Reading a nanobody interface one edit at a time

The target is a DUF7668 domain-containing protein from Spirosomataceae: MEKNKIEITVKYLLKLIINHQFDLIFENNLYKKISKEDFEEEVLTHPGKLTMPPIYQLNNLDFYETNFDNQVWVDVPLWFDHKESDLTLSCLIYNVNEEEYKYSIEDIHVL

The starting binder is a nanobody of 113 residues: EVQLVESGGGVVQPGGSLRLSCVASRIDLSLLIMAWYRQTPGNQRDWLATIEDDGSADYADSVKGRFTVSRDNAKNTVYLQMNSLRPEDTALYYCRDFFAFYWGQGTLVTVSS

A model of the two together, with the target as the first chain:
């Protein structure tokens, strides 16, 4: 897996979340570890408006190896009103091939 | 309910040009990283080009310099400009988003001498 492709995958997932595309996100969510309704509630009830993290955050995400070489666990701090929050998105990013990257939303929690 | 519809395919002579279009419905294309693929009979789909939301593009070596991907977010459309076409470019051409949420039916390009 390439670091830049993982980062693009996370950036795109965040863009969909910011634009409230929850139906689309969860129709394609691999492991169904959190319901769409619970995820939506956590994001939408948090004070402030969800905004894209700055580029330095996107370039410095915490990656964790799993038991699979084509998969990584990523913890993504969510930002509201251009400020980093304590709300964290945990997701799996995996590749089907060199050019095809996918995701699973695993958790959303306060650190 | 979300659809991607490709168009602009046809028959063209070697050395010719075609412009393919991909129109999205019921989703804002500006939210999507978009890509073009093609498939020949008996083969897997080949990646051709990707275009990000900021307009940054990347190409497969086989088409670099001949094909150009672009987007017009106001028309909810992505384009593939294909120049200097060769018989080996004959294929069914698809657009799709980065996550492959949806597939279109494709548009057929035939390059024949």
């Amino acid at each position: 897996m390439e670091k830049n492709k993982i980062e693009i995958t996370v950036k795109y997932l965040l863009k969909l979340i910011i634009n409230h595309q929850f139906d689309l996100i969860f129709e394609n969510n691999l492991y169904k570890k959190i319901s769409k309704e619970d995820f939506e509630e956590e994001v939408l009830t948090h004070p402030g408006k969800l905004t894209m993290p700055p580029i330095y955050q996107l370039n410095n995400l915490d990656f964790y190896e799993t038991n699979f070489d084509n998969q990584v666990w990523v913890d993504v701090p969510l930002w509201f009103d251009h400020k980093e929050s304590d709300l964290t998105l945990s997701c799996l990013i995996y590749n089907v091939n060199e050019e095809e990257y996918k995701y699973s939303i695993e958790d959303i929690h306060v650190l | 309910e979300v659809q991607l519809v490709e168009s602009g395919g046809g028959v063209v002579q070697p050395g010719g040009s075609l412009r393919l279009s991909c129109v999205a419905s019921r989703i804002d294309l500006s939210l999507l990283i978009m890509a073009w693929y093609r498939q020949t009979p008996g083969n897997q789909r080949d990646w051709l080009a990707t275009i990000e939301d900021d307009g940054s593009a990347d190409y497969a070596d086989s088409v670099k310099g001949r094909f150009t991907v672009s987007r017009d977010n106001a028309k909810n459309t992505v384009y593939l400009q294909m120049n200097s076409l060769r018989p080996e470019d004959t294929a069914l051409y698809y657009c799709r988003d980065f996550f492959a949420f949806y597939w279109g039916q494709g548009t057929l390009v035939t390059v024949s001498s």

The site combines a helical surface, including target Y12, K15, L16 and L24, with the target's E99–E100 loop and Y101–Y103 strand. The binder meets it mainly through CDR1 and CDR3, with D53 of CDR2 forming a salt bridge to target K15. Numbering is sequential along each chain, without an antibody scheme. All structures and binding outcomes here are computed rather than measured.

Trial 1. What does D97R, a charge reversal in CDR3, do to the starting design?

Prediction: The binder is expected to bind more weakly. Its D97 only grazes target Y12, yet arginine leaves the model unable to place the binder reliably. That faint contact does not explain the loss.

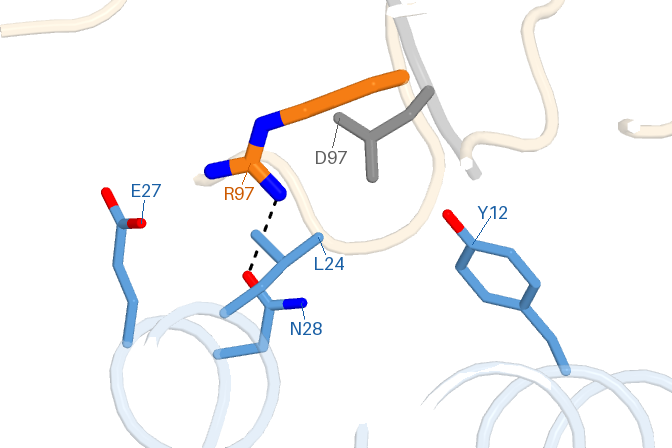
D97R near target Y12, E27 and N28, with the old side chain gray, the new one orange and target residues blue. Each close-up shows one of several predicted models, with close polar atoms joined by dashes; the text counts only contacts that most of the models share.

Trial 2. How does another reversal, D58K in CDR2, fare?

Prediction: Computed affinity hardly moves. Neither side chain keeps a steady hold on the target, which may be why the charge matters little here. The starting design remains the running best.

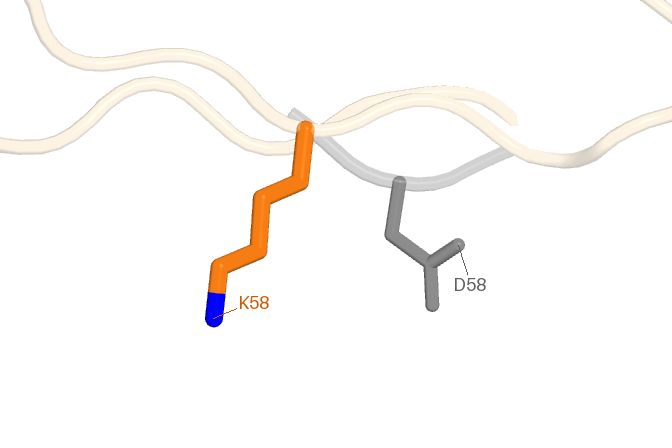
D58K, with no target residue close enough to be drawn.

Trial 3. What follows from S30Y/L31W/R96Y, which puts aromatic rings in CDR1 and CDR3?

Prediction: The predicted effect is negative. Originally, the binder's S30 backbone hydrogen-bonds to target K15, L31 rests against target N19 and Q21, and R96 pairs with target E100. The variant has no dependable pose. Crowding is possible, but no single edit can be blamed.

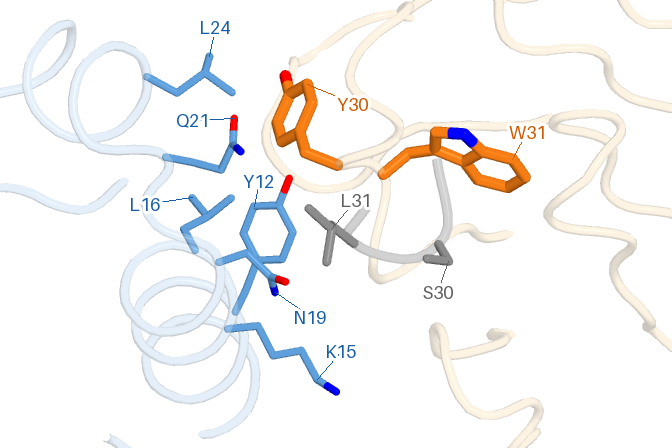
S30Y and L31W near target K15, N19 and Q21.

Trial 4. What about L31M/F99L/A100L, a set of flexible nonpolar side chains?

Prediction: Predicted binding stays about level, and the edits are dropped. The binder's F99 touches target T9, Y12, L13, L16 and Y101–Y103; leucine keeps only Y12, L16 and Y103. Meanwhile, binder M31 adds target L16, and binder L100 reaches target L16, N28 and Y103. These gains may offset the smaller footprint.

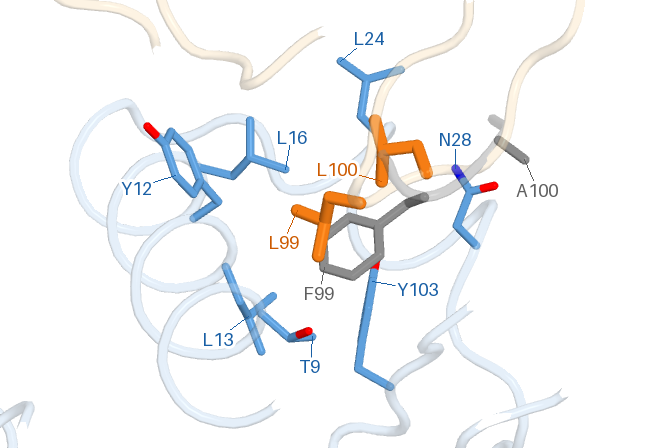
F99L and A100L near target Y12, L16, N28 and Y103.

Trial 5. Does R96K, exchanging one positive side chain for another, make a difference?

Prediction: The computed effect is neutral, so arginine stays. Lysine gives up the salt bridge and merely brushes target E100, suggesting that this pairing contributes little overall.

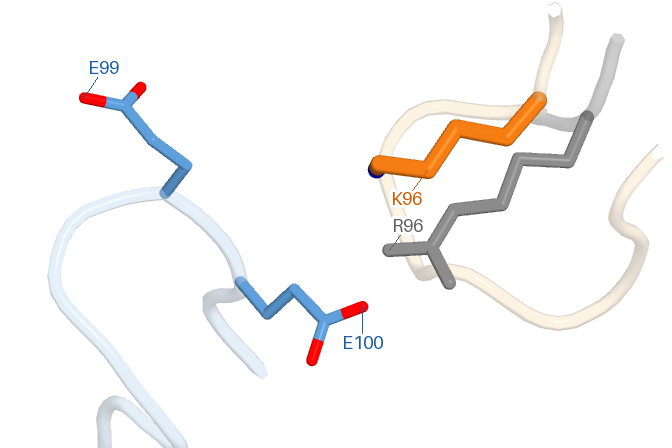
R96K beside target E99 and E100.

Trial 6. How does D53R/R96S/F101Y, spanning CDR2 and CDR3, compare?

Prediction: Predicted affinity falls sharply. The edits remove the partners of target K15 and E100, and add a hydroxyl to the binder ring lying against target L16, L24, N28 and Y103. Arginine at 53 could repel K15, but the pose is too uncertain to tell.

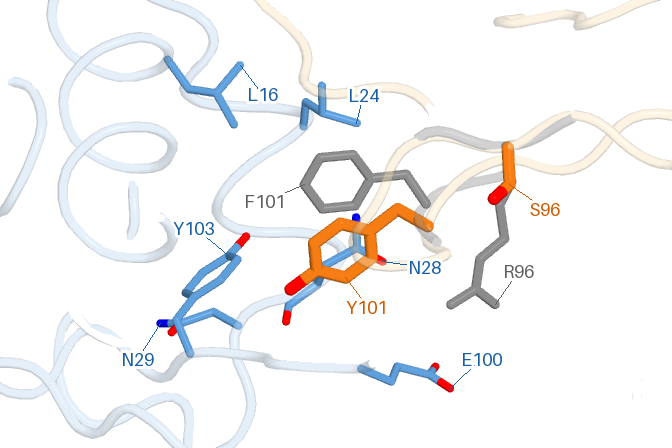
R96S and F101Y laid onto the earlier design's pose, near target L16, L24, E100 and Y103.

Trial 7. What happens with L32D/F101G, in CDR1 and CDR3?

Prediction: The pair is computed to be strongly unfavorable, and no trustworthy pose emerges. A charge replaces the leucine against target Y12, while glycine removes the ring covering target L16 and L24. Losing nonpolar contact at either place is a plausible cause.

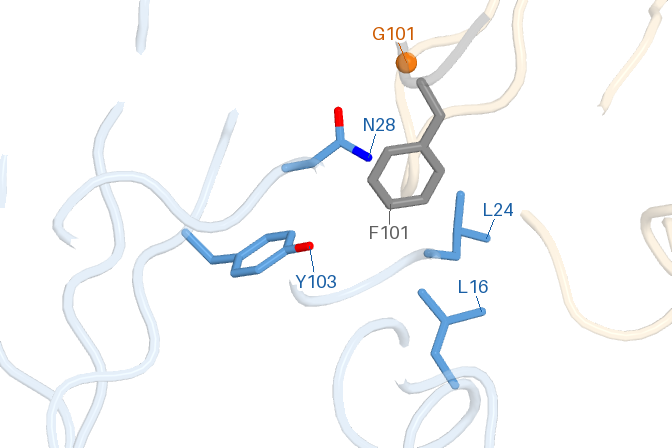
F101G laid onto the earlier design's pose, near target L16, L24, N28 and Y103.

Trial 8. What is the effect of a larger ring in CDR3, F99W?

Prediction: Expected affinity is essentially unchanged. Tryptophan retains target T9, Y12, K102 and Y103, while binder F101 trades target L16 and L24 for K102. The site seems to accommodate the bulk without rewarding it, and F99 stays.

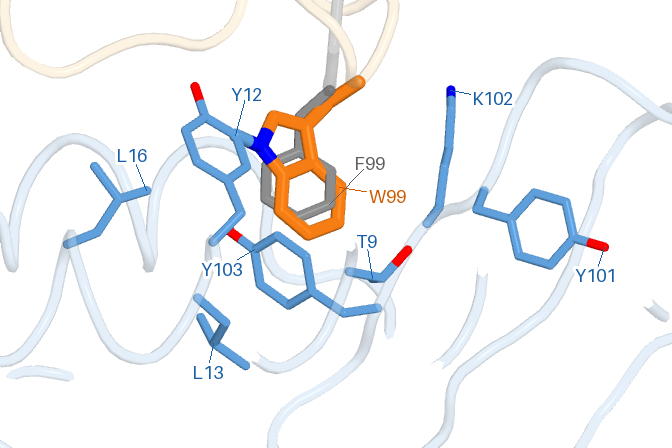
F99W among target T9, Y12, K102 and Y103.

Trial 9. And a small polar side chain there, F99N?

Prediction: This variant is predicted to bind more weakly, and its placement is uncertain. Asparagine probably cannot replace a broad nonpolar surface among the target's tyrosines and leucines.

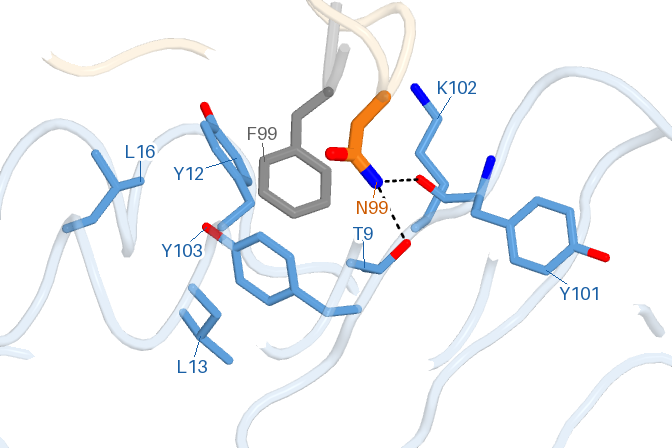
F99N near target Y12, L13, L16 and Y103.

Trial 10. Where does S30D/F98Y, adding an acid and a hydroxyl, lead?

Prediction: The pair is expected to enhance affinity and becomes the running best. Binder D30 keeps the backbone hydrogen bond to target K15. Binder Y98 still lies against target T9 and Y12, exchanges target Y101 for I8, and hydrogen-bonds to T9. That bond may help, as may an acid near K15, but the edits are not tested separately.

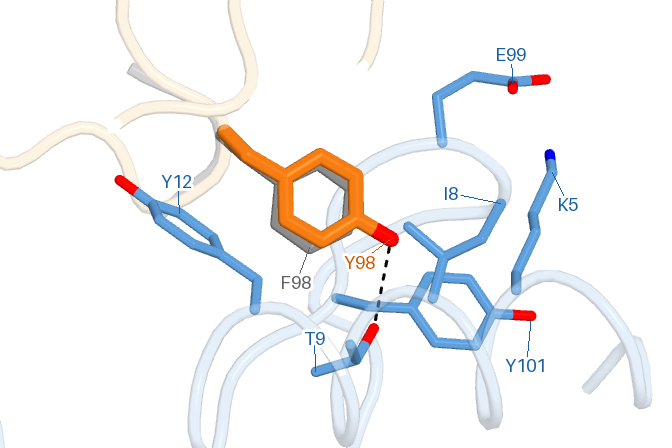
F98Y near target I8, T9 and Y12.

Trial 11. Starting from that design, what does D30Y do?

Prediction: Computed binding is much the same, so D30 is retained. The hydrogen bond to target K15 survives, as it did when aspartate replaced serine. Since it uses the binder's backbone, the side chain appears fairly free to vary.

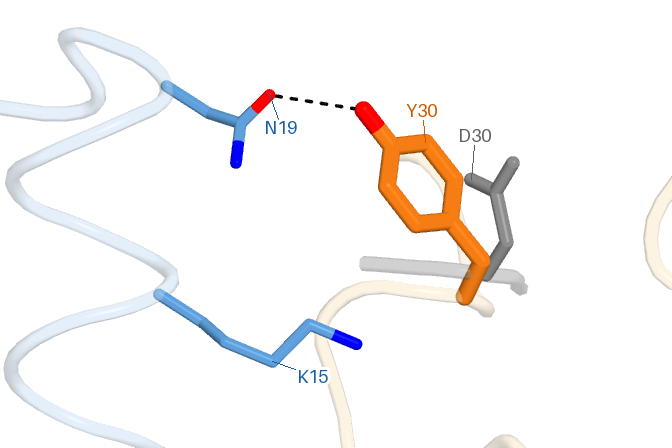
D30Y beside target K15 and N19.

Trial 12. How does the CDR3 combination R96N/F99I/F101Y perform?

Prediction: A large drop in affinity is predicted, with no reliable pose. The edits remove the partner of target E100 and alter both phenylalanines that touch target L16 and Y103. Disturbing the two rings together may be costly, though the causes cannot be separated.

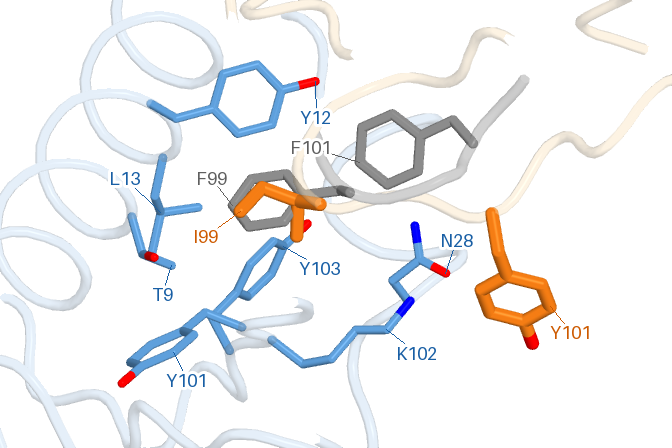
F99I and F101Y near target Y12, N28 and Y103.

Trial 13. What comes of the single edit F99V?

Prediction: It is expected to reduce affinity. Valine still reaches target T9, Y12 and Y103, but loses L16 and the backbone hydrogen bond to target K102. Binder Y98 also loses its bond to target T9. A short, branched side chain seems to fill this space poorly.

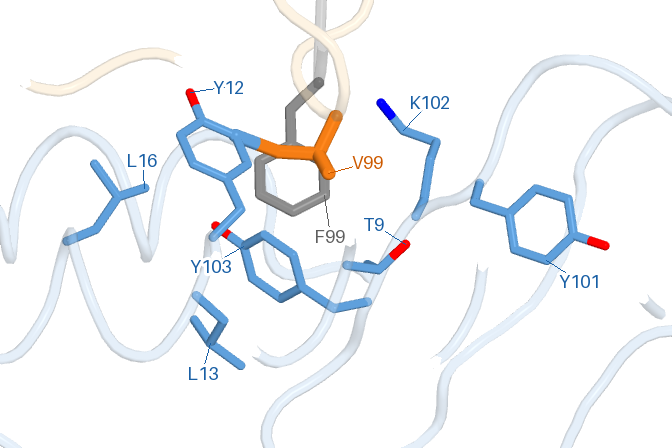
F99V among target T9, Y12, L16 and Y103.

Trial 14. What about L31A/F101I, which trims side chains in CDR1 and CDR3?

Prediction: The predicted effect is strongly negative. Alanine only skims the helix around target N19. Isoleucine touches target K102 instead of L16, L24, N28 and Y103, and the hydrogen bonds from binder D30 and Y98 to target K15 and T9 disappear. Both edits may contribute by uncovering the helical surface.

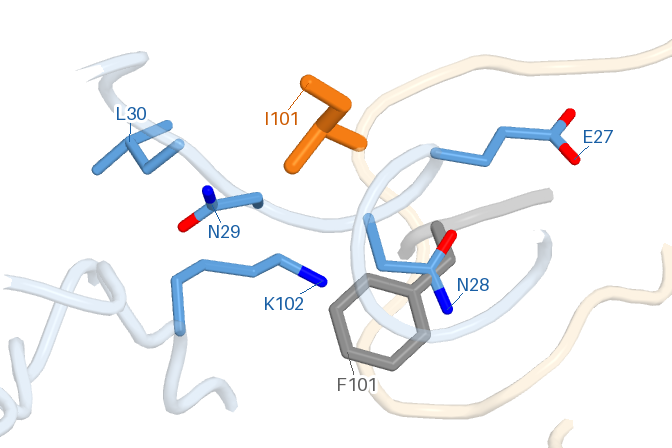
F101I near target N28, L30 and K102, with the old binder laid onto the new pose.

Trial 15. What does R96L, replacing a charge with a nonpolar side chain, bring?

Prediction: Predicted affinity rises greatly, making this the running best. Leucine has no steady target contact, and the salt bridge from position 96 is gone. The pose shifts, however: binder V2, I27 and L31 gain target L24, Q21 and L16 respectively, and framework R45 pairs with target E100. The benefit probably comes indirectly, through this reseating.

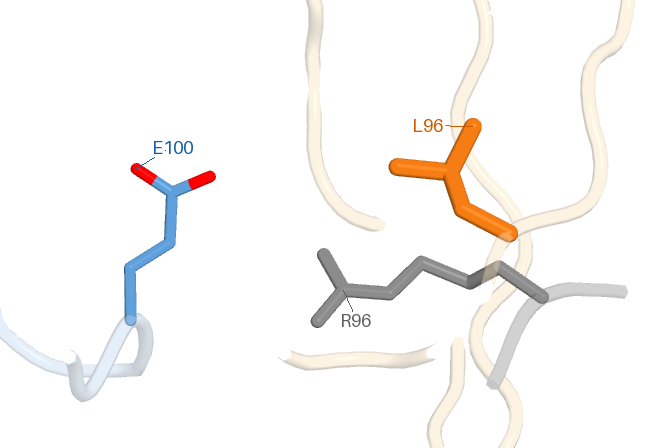
R96L near target E100.

Trial 16. With L96 in place, how does L31I/F99I fare?

Prediction: The variant is predicted to bind far more weakly. Binder I31 trades target L16 for Q21. Binder I99 keeps only target Y12 and Y103, losing the backbone bond to K102, and the bond from binder D30 to target K15 also goes. The result at 99 resembles valine's, hinting that branching near the backbone fits badly, though I31 may share the blame.

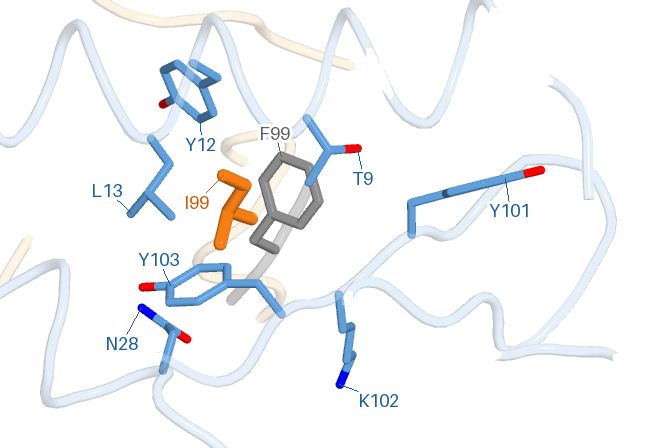
F99I near target T9, Y12, K102 and Y103.

Trial 17. What results from I33V/E52I/L96R, which edits CDR1 and CDR2 and restores the arginine?

Prediction: The combination is computed to be favorable and is carried forward. Binder V33 touches target Y12 as well as I8, and I52 settles against I8, which glutamate only grazed. R96 takes over target E100 from binder R45, although it also sits near the like-charged target K102. Better nonpolar coverage of I8 may explain the gain, but no edit is isolated, so arginine is not shown to beat leucine.

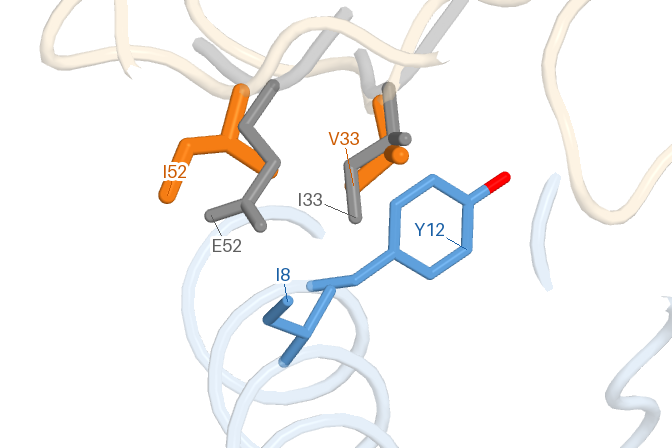
I33V and E52I beside target I8 and Y12.

This last variant is the overall best. It differs from the start by S30D/I33V/E52I/F98Y and is predicted to bind far more tightly, with a confidently modelled interface.

Its sequence is: EVQLVESGGGVVQPGGSLRLSCVASRIDLDLLVMAWYRQTPGNQRDWLATIIDDGSADYADSVKGRFTVSRDNAKNTVYLQMNSLRPEDTALYYCRDYFAFYWGQGTLVTVSS

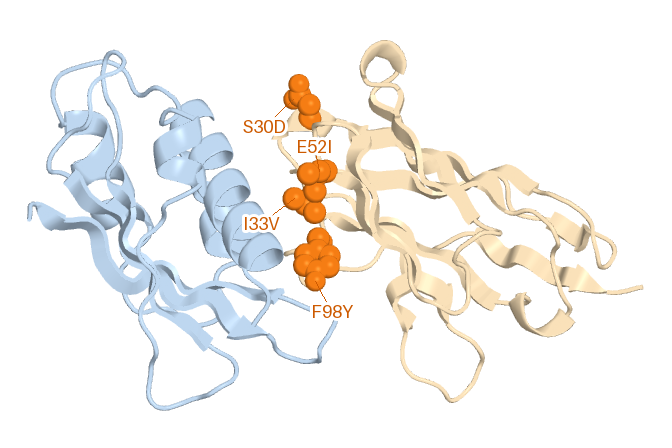
The whole final complex, with the target pale blue, the binder pale orange and side chains that differ from the start as orange spheres.

The predictions favor a large hydrophobic side chain at binder position 99, against target T9, Y12 and Y103, with its backbone bonded to target K102. Phenylalanine serves and tryptophan is tolerated, as is leucine alongside other edits. The best design also keeps L31 against target K15 and N19, covers target I8 with aliphatic V33 and I52, and retains F101, now against target N28, L30 and K102. Its Y98 offers both a ring and a hydroxyl, now hydrogen-bonding to the backbone of target E99 and Y101.

Around these, binder acids complement the target: D53 pairs with K11 and K15, D58 pairs with K5, and D97 hydrogen-bonds to Y12 and N28. Position 30 bonds through its backbone and accepts varied side chains, while the salt bridge from 96 appears optional. The predictions argue against asparagine or valine at 99 and arginine at 97. Less certainly, since these came only in combinations, they disfavor isoleucine at 99, replacing F101, shrinking L31, and introducing a charge at 32 or reversing the one at 53.